# Reshaping a nanobody against a Herbidospora hydrolase

The starting design is a nanobody (VHH) that sits against an alpha/beta fold hydrolase from Herbidospora, using all three CDR loops and some framework. Every structure and binding effect here is computed, not measured.

Target sequence: MMITTSRDGTTLAYDRVGEGPPVIVVLGVFNERAAGLPLAEALADHFTVFVYDRRGRGGSGEVALPYRIADEVDDLKAMIEAAGGEAAVFGYSSGGLLALKALLDGARITRLALYEPPYQNENPSPADHAGHLTELVSQGRREEAVEYFQLKIIGMPPHMVEEAKNAPFWRRLEALAPSSVYDALLVTDRELPDQLAALRPPPTLVLDGAASPDRLRGMVGALGTAVAGAHVVALDGQTHTIDPEVTGPIVRAFFTG

Starting nanobody: DVQLVESGGGLVQAGGSLRLSCAASGFSSGDPGMYWGRQAPGKGREWVSGIDLIYGDIAYAKSVKGRFTISRDNAKNTLYLQMNNLKPEDTALYYCARGGLTAYPILYWGQGTQVTVSS

Here is the predicted structure of the unmutated complex.
Amino acid sequence: MMITTSRDGTTLAYDRVGEGPPVIVVLGVFNERAAGLPLAEALADHFTVFVYDRRGRGGSGEVALPYRIADEVDDLKAMIEAAGGEAAVFGYSSGGLLALKALLDGARITRLALYEPPYQNENPSPADHAGHLTELVSQGRREEAVEYFQLKIIGMPPHMVEEAKNAPFWRRLEALAPSSVYDALLVTDRELPDQLAALRPPPTLVLDGAASPDRLRGMVGALGTAVAGAHVVALDGQTHTIDPEVTGPIVRAFFTG
Amino acid sequence: DVQLVESGGGLVQAGGSLRLSCAASGFSSGDPGMYWGRQAPGKGREWVSGIDLIYGDIAYAKSVKGRFTISRDNAKNTLYLQMNNLKPEDTALYYCARGGLTAYPILYWGQGTQVTVSS
């Protein structure tokens, strides 16, 4: 485990594997850096891969109040500096939206790969999800915060949420509830669609799991249309879970360029 | 298609031991979590134990901690539950589950294997 420091002084914990051109993995909601290691190992023969804990998670420093997407953008910029000043970026789920916000703010991203980004920003919910989550988290109501995220932001069927609440992994989700506010901000950011329309992005790959729920596939396709020149690839049999044996070779070829 | 097949259940006297197995197929190598749950007659399903090789978590329900041991053979994609010092209250249909800690946790369940502990 290695550390670097963000612009605001927040510690960022990360792992570095392999040798070669730098790649940074940006994870989604409820992920800690270990979730990125299987993909990182699949890329390590060709790349130096950096996988970090986003703020409020694992070995990284706490969330900052008020919650600002700009703070997490600064975190990713600090990771790019730790990687040598520029890097390719692999963004998983909402981590892909974070990578796009960083790119829009001048982060030196050489190639961008996005795995199933949940781009719902063109028709955002009128509800203040981030505000409601902030209230629940500030009151220590973490079970309710995770449940809210799953029901209202992800749109999981209620019976699946009830099963998850009783699972051994639920406590890990509760531990990450404060950080989930950043993901709520990302998926409800009303500025992002207009910002993407003006963006001149680096080479961009969008991965679409063909076995994922239709709602998610629609959001992934919408992002593919919103990012100029993005190449959308449907992955037969794949879902929101990354299979490094399928995704690794594709991302490796794309990042090699 | 995904499948989970439990085996190893049976009738055992209190204080005895059983080892349950769960063979998994059709799953992505990236799915990190495997779990055991159980359902006693007339009761709701409860979690027994879980293992997550990505985060390194191993968890047990309070009622089984110290008596049950979860393990996984990655080469065979098989989950085990070693149950020692069994009690009549451990009588239940034991289920294997897989899935977990993605942003969209989808859980898959097996058909179950019956464990009956006589007093």

Numbering is sequential along each chain, with no antibody scheme. The binder's Tyr35, Trp47, Leu101 and Pro105 gather around target residues Asn166 to Phe169. In CDR2, Ile54 and Tyr55 lie on target Ala34 and Ala35, while Asp57 forms a salt bridge with target Arg172. In CDR1, Ser28 and Ser29 meet target Asp243.

Each candidate changes the reference, meaning the best binder so far, and is compared with it.

## The loops around target Phe169 and Thr241

Gly30→Ser + Gly100→Pro + Ile106→Val, modelled against the target, gives a loss in affinity. All three original residues only graze the target, and the candidate cannot be placed reliably. Replacing two glycines may restrict the loops' shapes, though the contacts do not establish a cause.

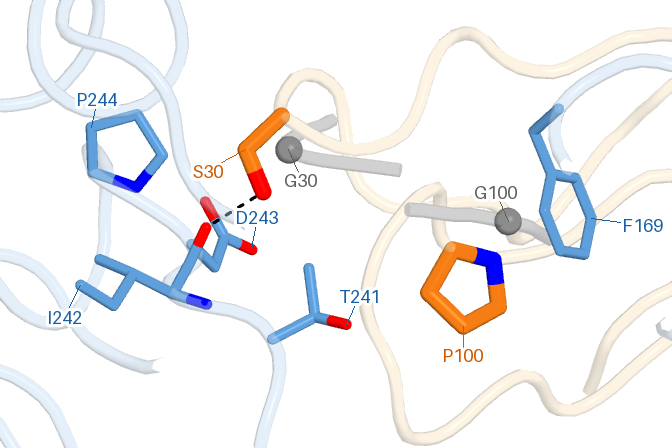
Gly30→Ser + Gly100→Pro near target Phe169, Thr241 and Pro244, with old side chains gray, new ones orange and target residues blue. Only one of the repeated predictions is pictured each time, with dashes for its possible hydrogen bonds; only those that persist from model to model count as bonds in the text.

Ile106→Leu is predicted to be unfavorable for binding. Binder Ile106 only brushes target Met160, yet moving its branch point leaves the binding mode uncertain. So faint a contact does not explain the loss.

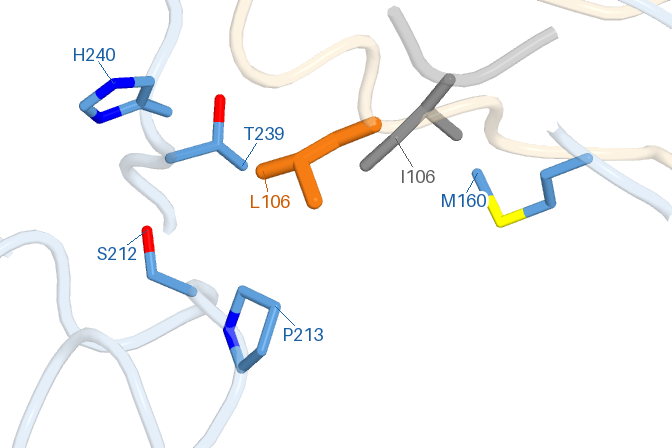
Ile106→Leu with target Met160, Pro213 and Thr239.

Applied to the reference, Tyr35→Ile + Leu101→Ala + Pro105→Tyr strongly disfavors predicted binding. All three original side chains rest against target Phe169, and no dependable arrangement emerges without them. Disturbing the nonpolar cover over that ring is a plausible cause.

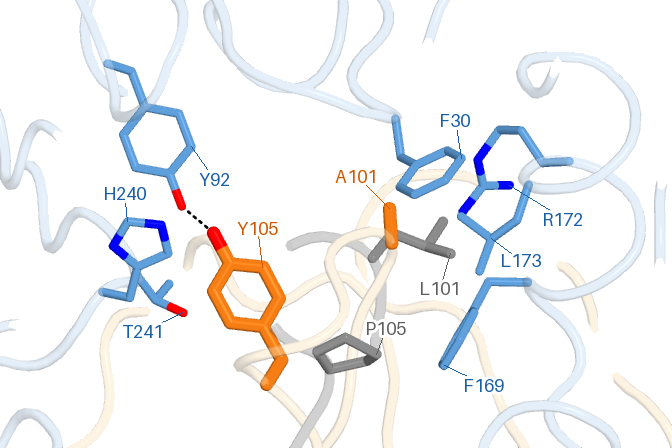
Pro105→Tyr + Leu101→Ala with target Phe30, Phe169 and Leu173.

For Gly30→Leu + Tyr55→Gln + Thr102→Tyr, the predicted outcome is a large loss of affinity. Binder Tyr55 normally hydrogen-bonds to the backbone of target Glu32 and lies against target Ala34, Ala35 and Arg172. Glutamine lacks that broad ring and the other changes add bulk, but with the candidate's position unresolved, either explanation is tentative.

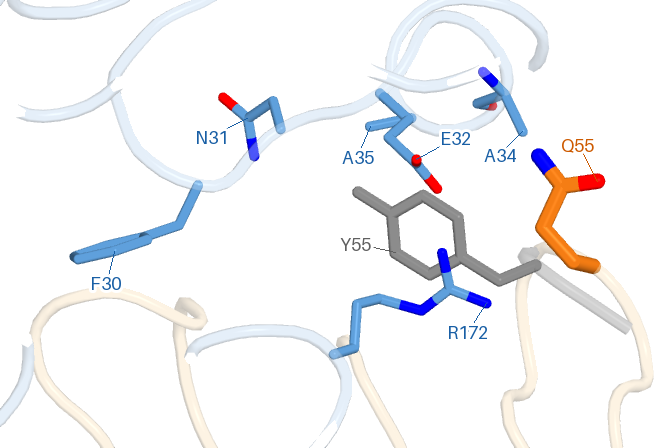
Tyr55→Gln, laid onto the earlier design's pose, with target Glu32, Ala34, Ala35 and Arg172.

Gly100→Asp shows a computed gain in affinity and becomes the reference. The position merely trades a light touch on target Phe169 for one on target Thr241, but the whole binder shifts. Its Leu101 gains a backbone hydrogen bond to target Gln150 and packing against target Glu163, while its Ala59 reaches target Pro168. Some contacts go, including the bond from binder Ser29 to target Asp243. The benefit seems to come indirectly, through the new seating.

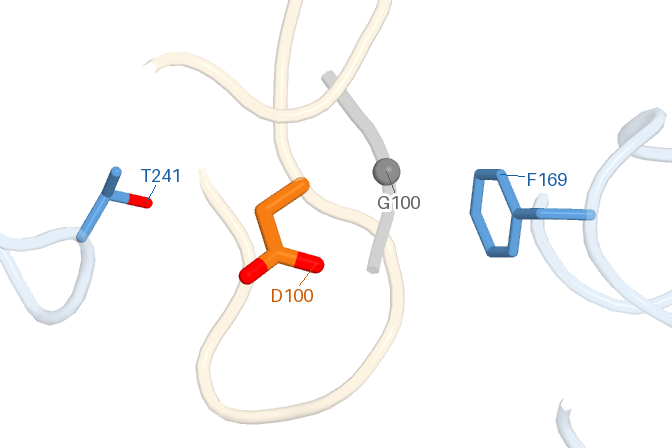
Gly100→Asp with target Phe169 and Thr241.

Asp57→Asn + Asp100→Leu + Leu101→Ile is expected to be highly unfavorable for binding. It removes the charge paired with target Arg172, discards the newly gained aspartate and reshapes a side chain lying on target Glu163, Ala164 and Phe169. No convincing complex results, and any of the three could be responsible.

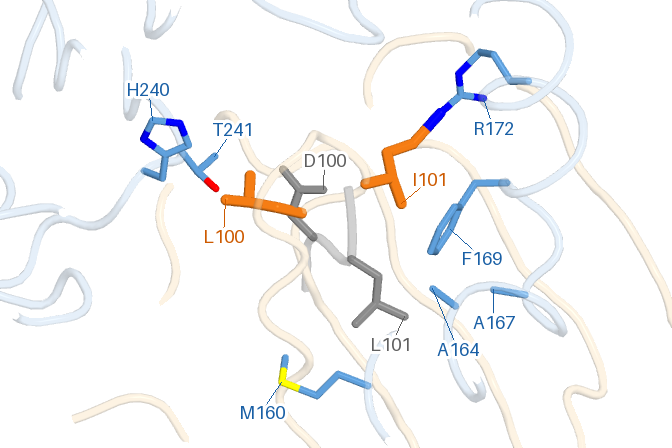
Leu101→Ile + Asp100→Leu with target Ala164, Phe169 and Thr241.

## The nonpolar surfaces at target Phe30 and Pro168

On the reference, Pro32→Gln + Ala103→Ile + Ile106→His favors predicted binding, and all three changes carry forward. Where alanine reaches only target Ile154, binder Ile103 also contacts target Val29, Phe30 and His240. Binder Gln32 has no steady partner, and His106 keeps the existing contact with target Thr239. Fuller coverage of a largely hydrophobic patch probably outweighs losses such as binder Leu101's backbone hydrogen bond, although no candidate isolates that effect.

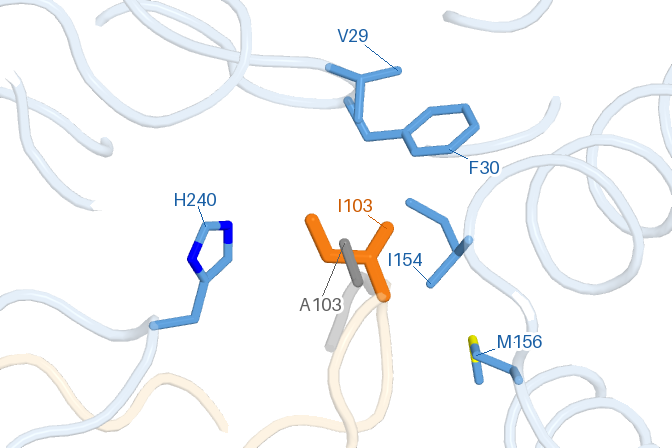
Ala103→Ile with target Val29, Phe30, Ile154 and His240.

For Ala59→Phe, the prediction is essentially unchanged affinity, so alanine stays. Either side chain meets target Pro168, which gains binder Trp47 as a partner but loses binder Asp57. The larger ring appears to redistribute packing without improving it.

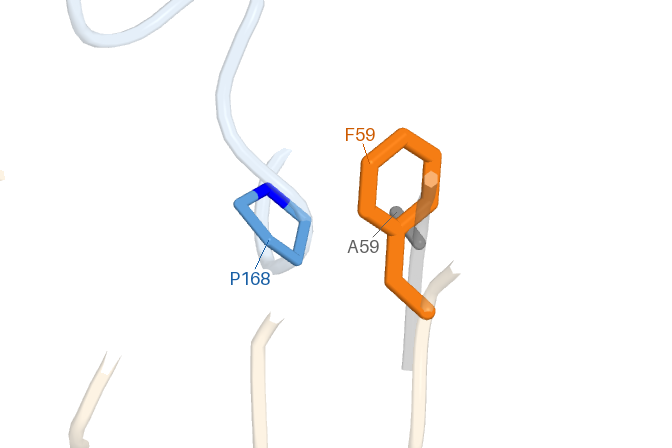
Ala59→Phe with target Pro168.

Ser28→Asn + Ile58→Thr + Thr102→Ile, modelled against the target, leaves affinity about the same and is not kept. Binder positions 28 and 58 retain their partners, while Ile102 adds target Phe169 to threonine's contacts with target Phe30 and Leu173. However, the salt bridge from binder Asp57 to target Arg172 disappears, possibly cancelling a packing gain.

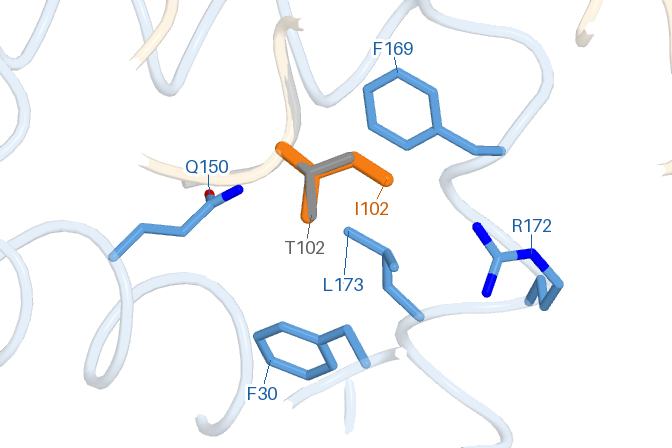
Thr102→Ile with target Phe30, Phe169, Arg172 and Leu173.

## CDR3 and its neighboring loops

Gly30→Gln + Asp100→Thr + Pro105→Lys is computed to be unfavorable for binding. Binder Gln30 gains packing against target Pro38, Asp243 and Pro244, and Lys105 forms a salt bridge with target Glu163. Meanwhile, binder position 105 loses target Met156, and binder Thr102 loses target Phe30. The new polar side chains may not repay the lost hydrophobic contact, since they must also shed water to bind.

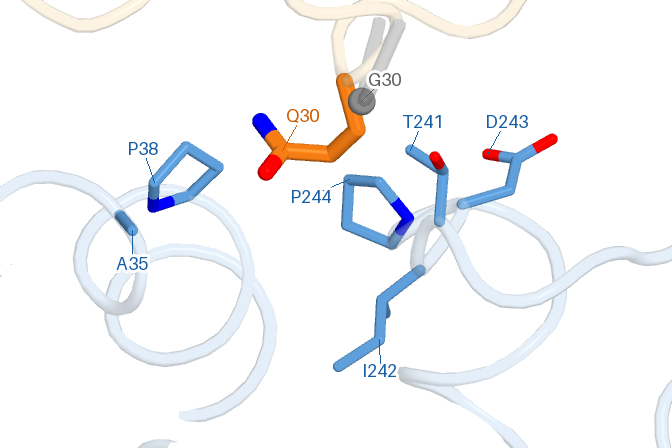
Gly30→Gln with target Pro38, Asp243 and Pro244.

Introduced into the reference, Gly50→Tyr + Tyr104→Phe + Pro105→Leu sharply weakens predicted binding. The binder shifts, with its Tyr50 against target Pro168 and Phe169. Its residue 104 leaves target Ile154, Leu216 and His240 for the surface around target Met160, while its residue 105 moves from that surface to target Ile154. Added bulk at 50 or the loss of proline's rigidity could drive this rearrangement.

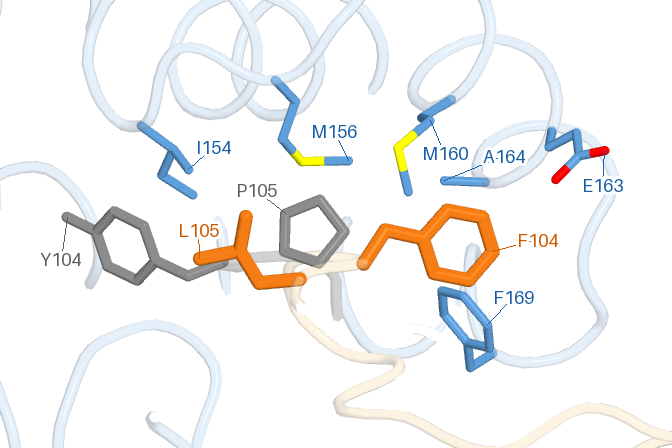
Tyr104→Phe + Pro105→Leu, with the old binder laid onto the new pose, near target Ile154, Met156 and Met160.

For Ser28→Asn + Ile54→Leu + Thr102→Ile, the predicted outcome is a gain of affinity, making this the new reference. Binder Ile102 again spans target Phe30, Phe169 and Leu173, a greasy cluster suited to its hydrocarbon side chain, and keeps the backbone hydrogen bond to target Gln150. Binder Leu54 stays on target Ala34 and Ala35, while Tyr55 trades its packing and backbone bond with target Glu32 for a side-chain hydrogen bond.

Two of these changes also appear in the earlier neutral candidate with Ile58→Thr. The difference therefore lies in adding Leu54, keeping Ile58, or both, perhaps because the binder's Asp57 salt bridge now survives.

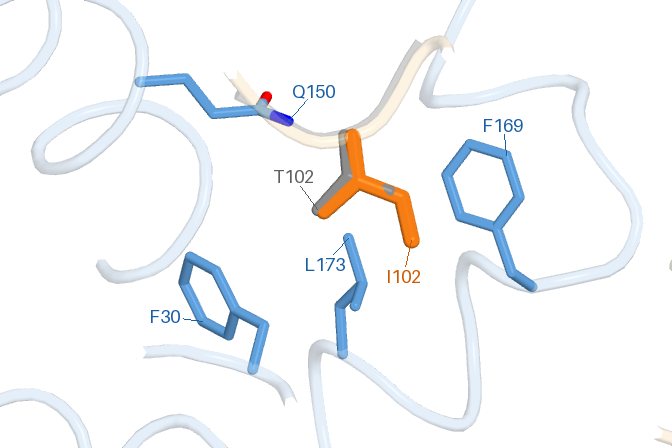
Thr102→Ile with target Phe30, Gln150, Phe169 and Leu173.

## CDR1 and the surrounding rim

Asn28→Thr + Leu54→Gln + Tyr104→Phe shows a large computed loss in affinity. Binder Thr28 and Gln54 gain hydrogen bonds to target Asp243 and the target Ala34 backbone, respectively, and binder Phe104 keeps its packing partners and adds target Met219. The cost may lie in putting a polar group against the two target alanines, removing the hydroxyl at 104, or losing the bond from binder Tyr55 to target Glu32.

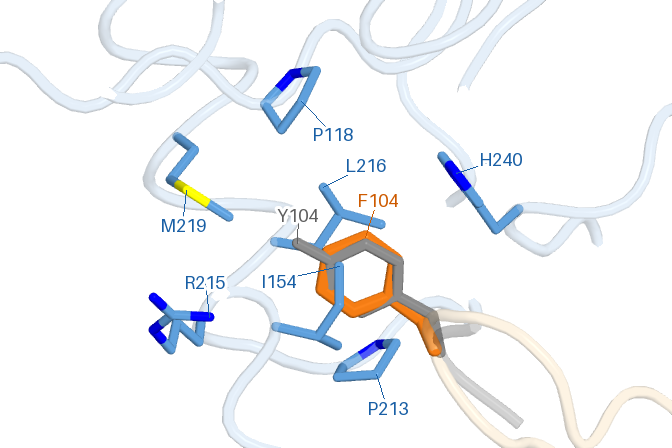
Tyr104→Phe with target Ile154, Leu216, Met219 and His240.

Asn28→Phe + Pro105→Leu + His106→Tyr is predicted to be very unfavorable for binding. The original residues contact target Asp243, Met156, Met160 and Thr239. Of their larger replacements, two find no steady partner and Tyr106 only skims target Met160. Binder Ile103 also loses target Val29, suggesting that CDR3 fits less closely.

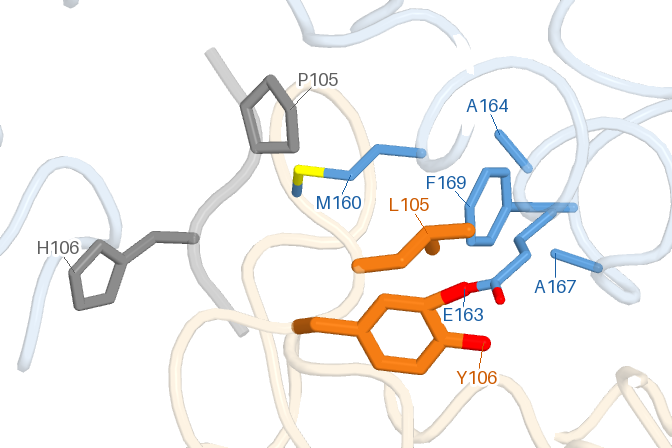
Pro105→Leu + His106→Tyr, with the old binder laid onto the new pose, near target Met160, Glu163 and Phe169.

Applied alone to the reference, Tyr35→Ile strongly disfavors predicted binding. The tyrosine here only lightly touches target Ala167, Pro168 and Phe169, and isoleucine makes no lasting contact. Binder Asp31 gains a hydrogen bond to target Thr241, but binder Tyr55 loses its bond to target Glu32. The direct contacts hardly explain so large a loss, so the ring may help support the binder's loops.

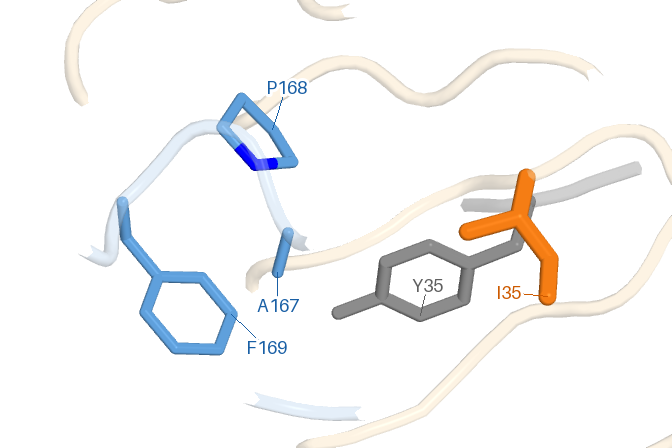
Tyr35→Ile with target Ala167, Pro168 and Phe169.

## The whole interface

The best design overall carries Ser28→Asn + Pro32→Gln + Ile54→Leu + Gly100→Asp + Thr102→Ile + Ala103→Ile + Ile106→His. It is predicted to bind far better than the start, with a confidently modelled interface.

Final nanobody: DVQLVESGGGLVQAGGSLRLSCAASGFNSGDQGMYWGRQAPGKGREWVSGIDLLYGDIAYAKSVKGRFTISRDNAKNTLYLQMNNLKPEDTALYYCARGDLIIYPHLYWGQGTQVTVSS

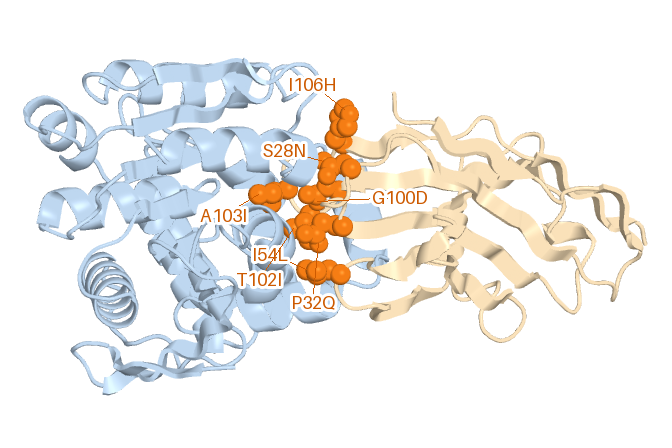
The final complex, with the target pale blue, the binder pale orange and side chains that differ from the start as orange spheres.

The predictions favor a largely hydrophobic CDR3. Binder Leu101, Ile102 and Ile103 cover the patch formed by target Val29, Phe30, Ile154, Phe169 and Leu173. Beside them, Tyr104 lies against target Leu216 and His240, and Pro105 against target Met156 and Met160. In CDR2, an aliphatic residue at 54 suits target Ala34 and Ala35.

Around that core, the favored design has specific polar pairings. Binder Asp52 and Asp57 pair with target Arg172, Tyr55 with target Glu32, and the backbone at 102 with target Gln150. Binder Asp100 hydrogen-bonds to target Thr241 in the final model.

The predictions argue against swapping binder Tyr35 for isoleucine, and show no benefit from a ring at 59. Every candidate replacing binder Gly30, Tyr55, Leu101, Tyr104 or Pro105 also fares worse, though always alongside other changes. Above all, they favor keeping the CDR3 packing intact over trading it for extra bulk or new polar contacts at the rim.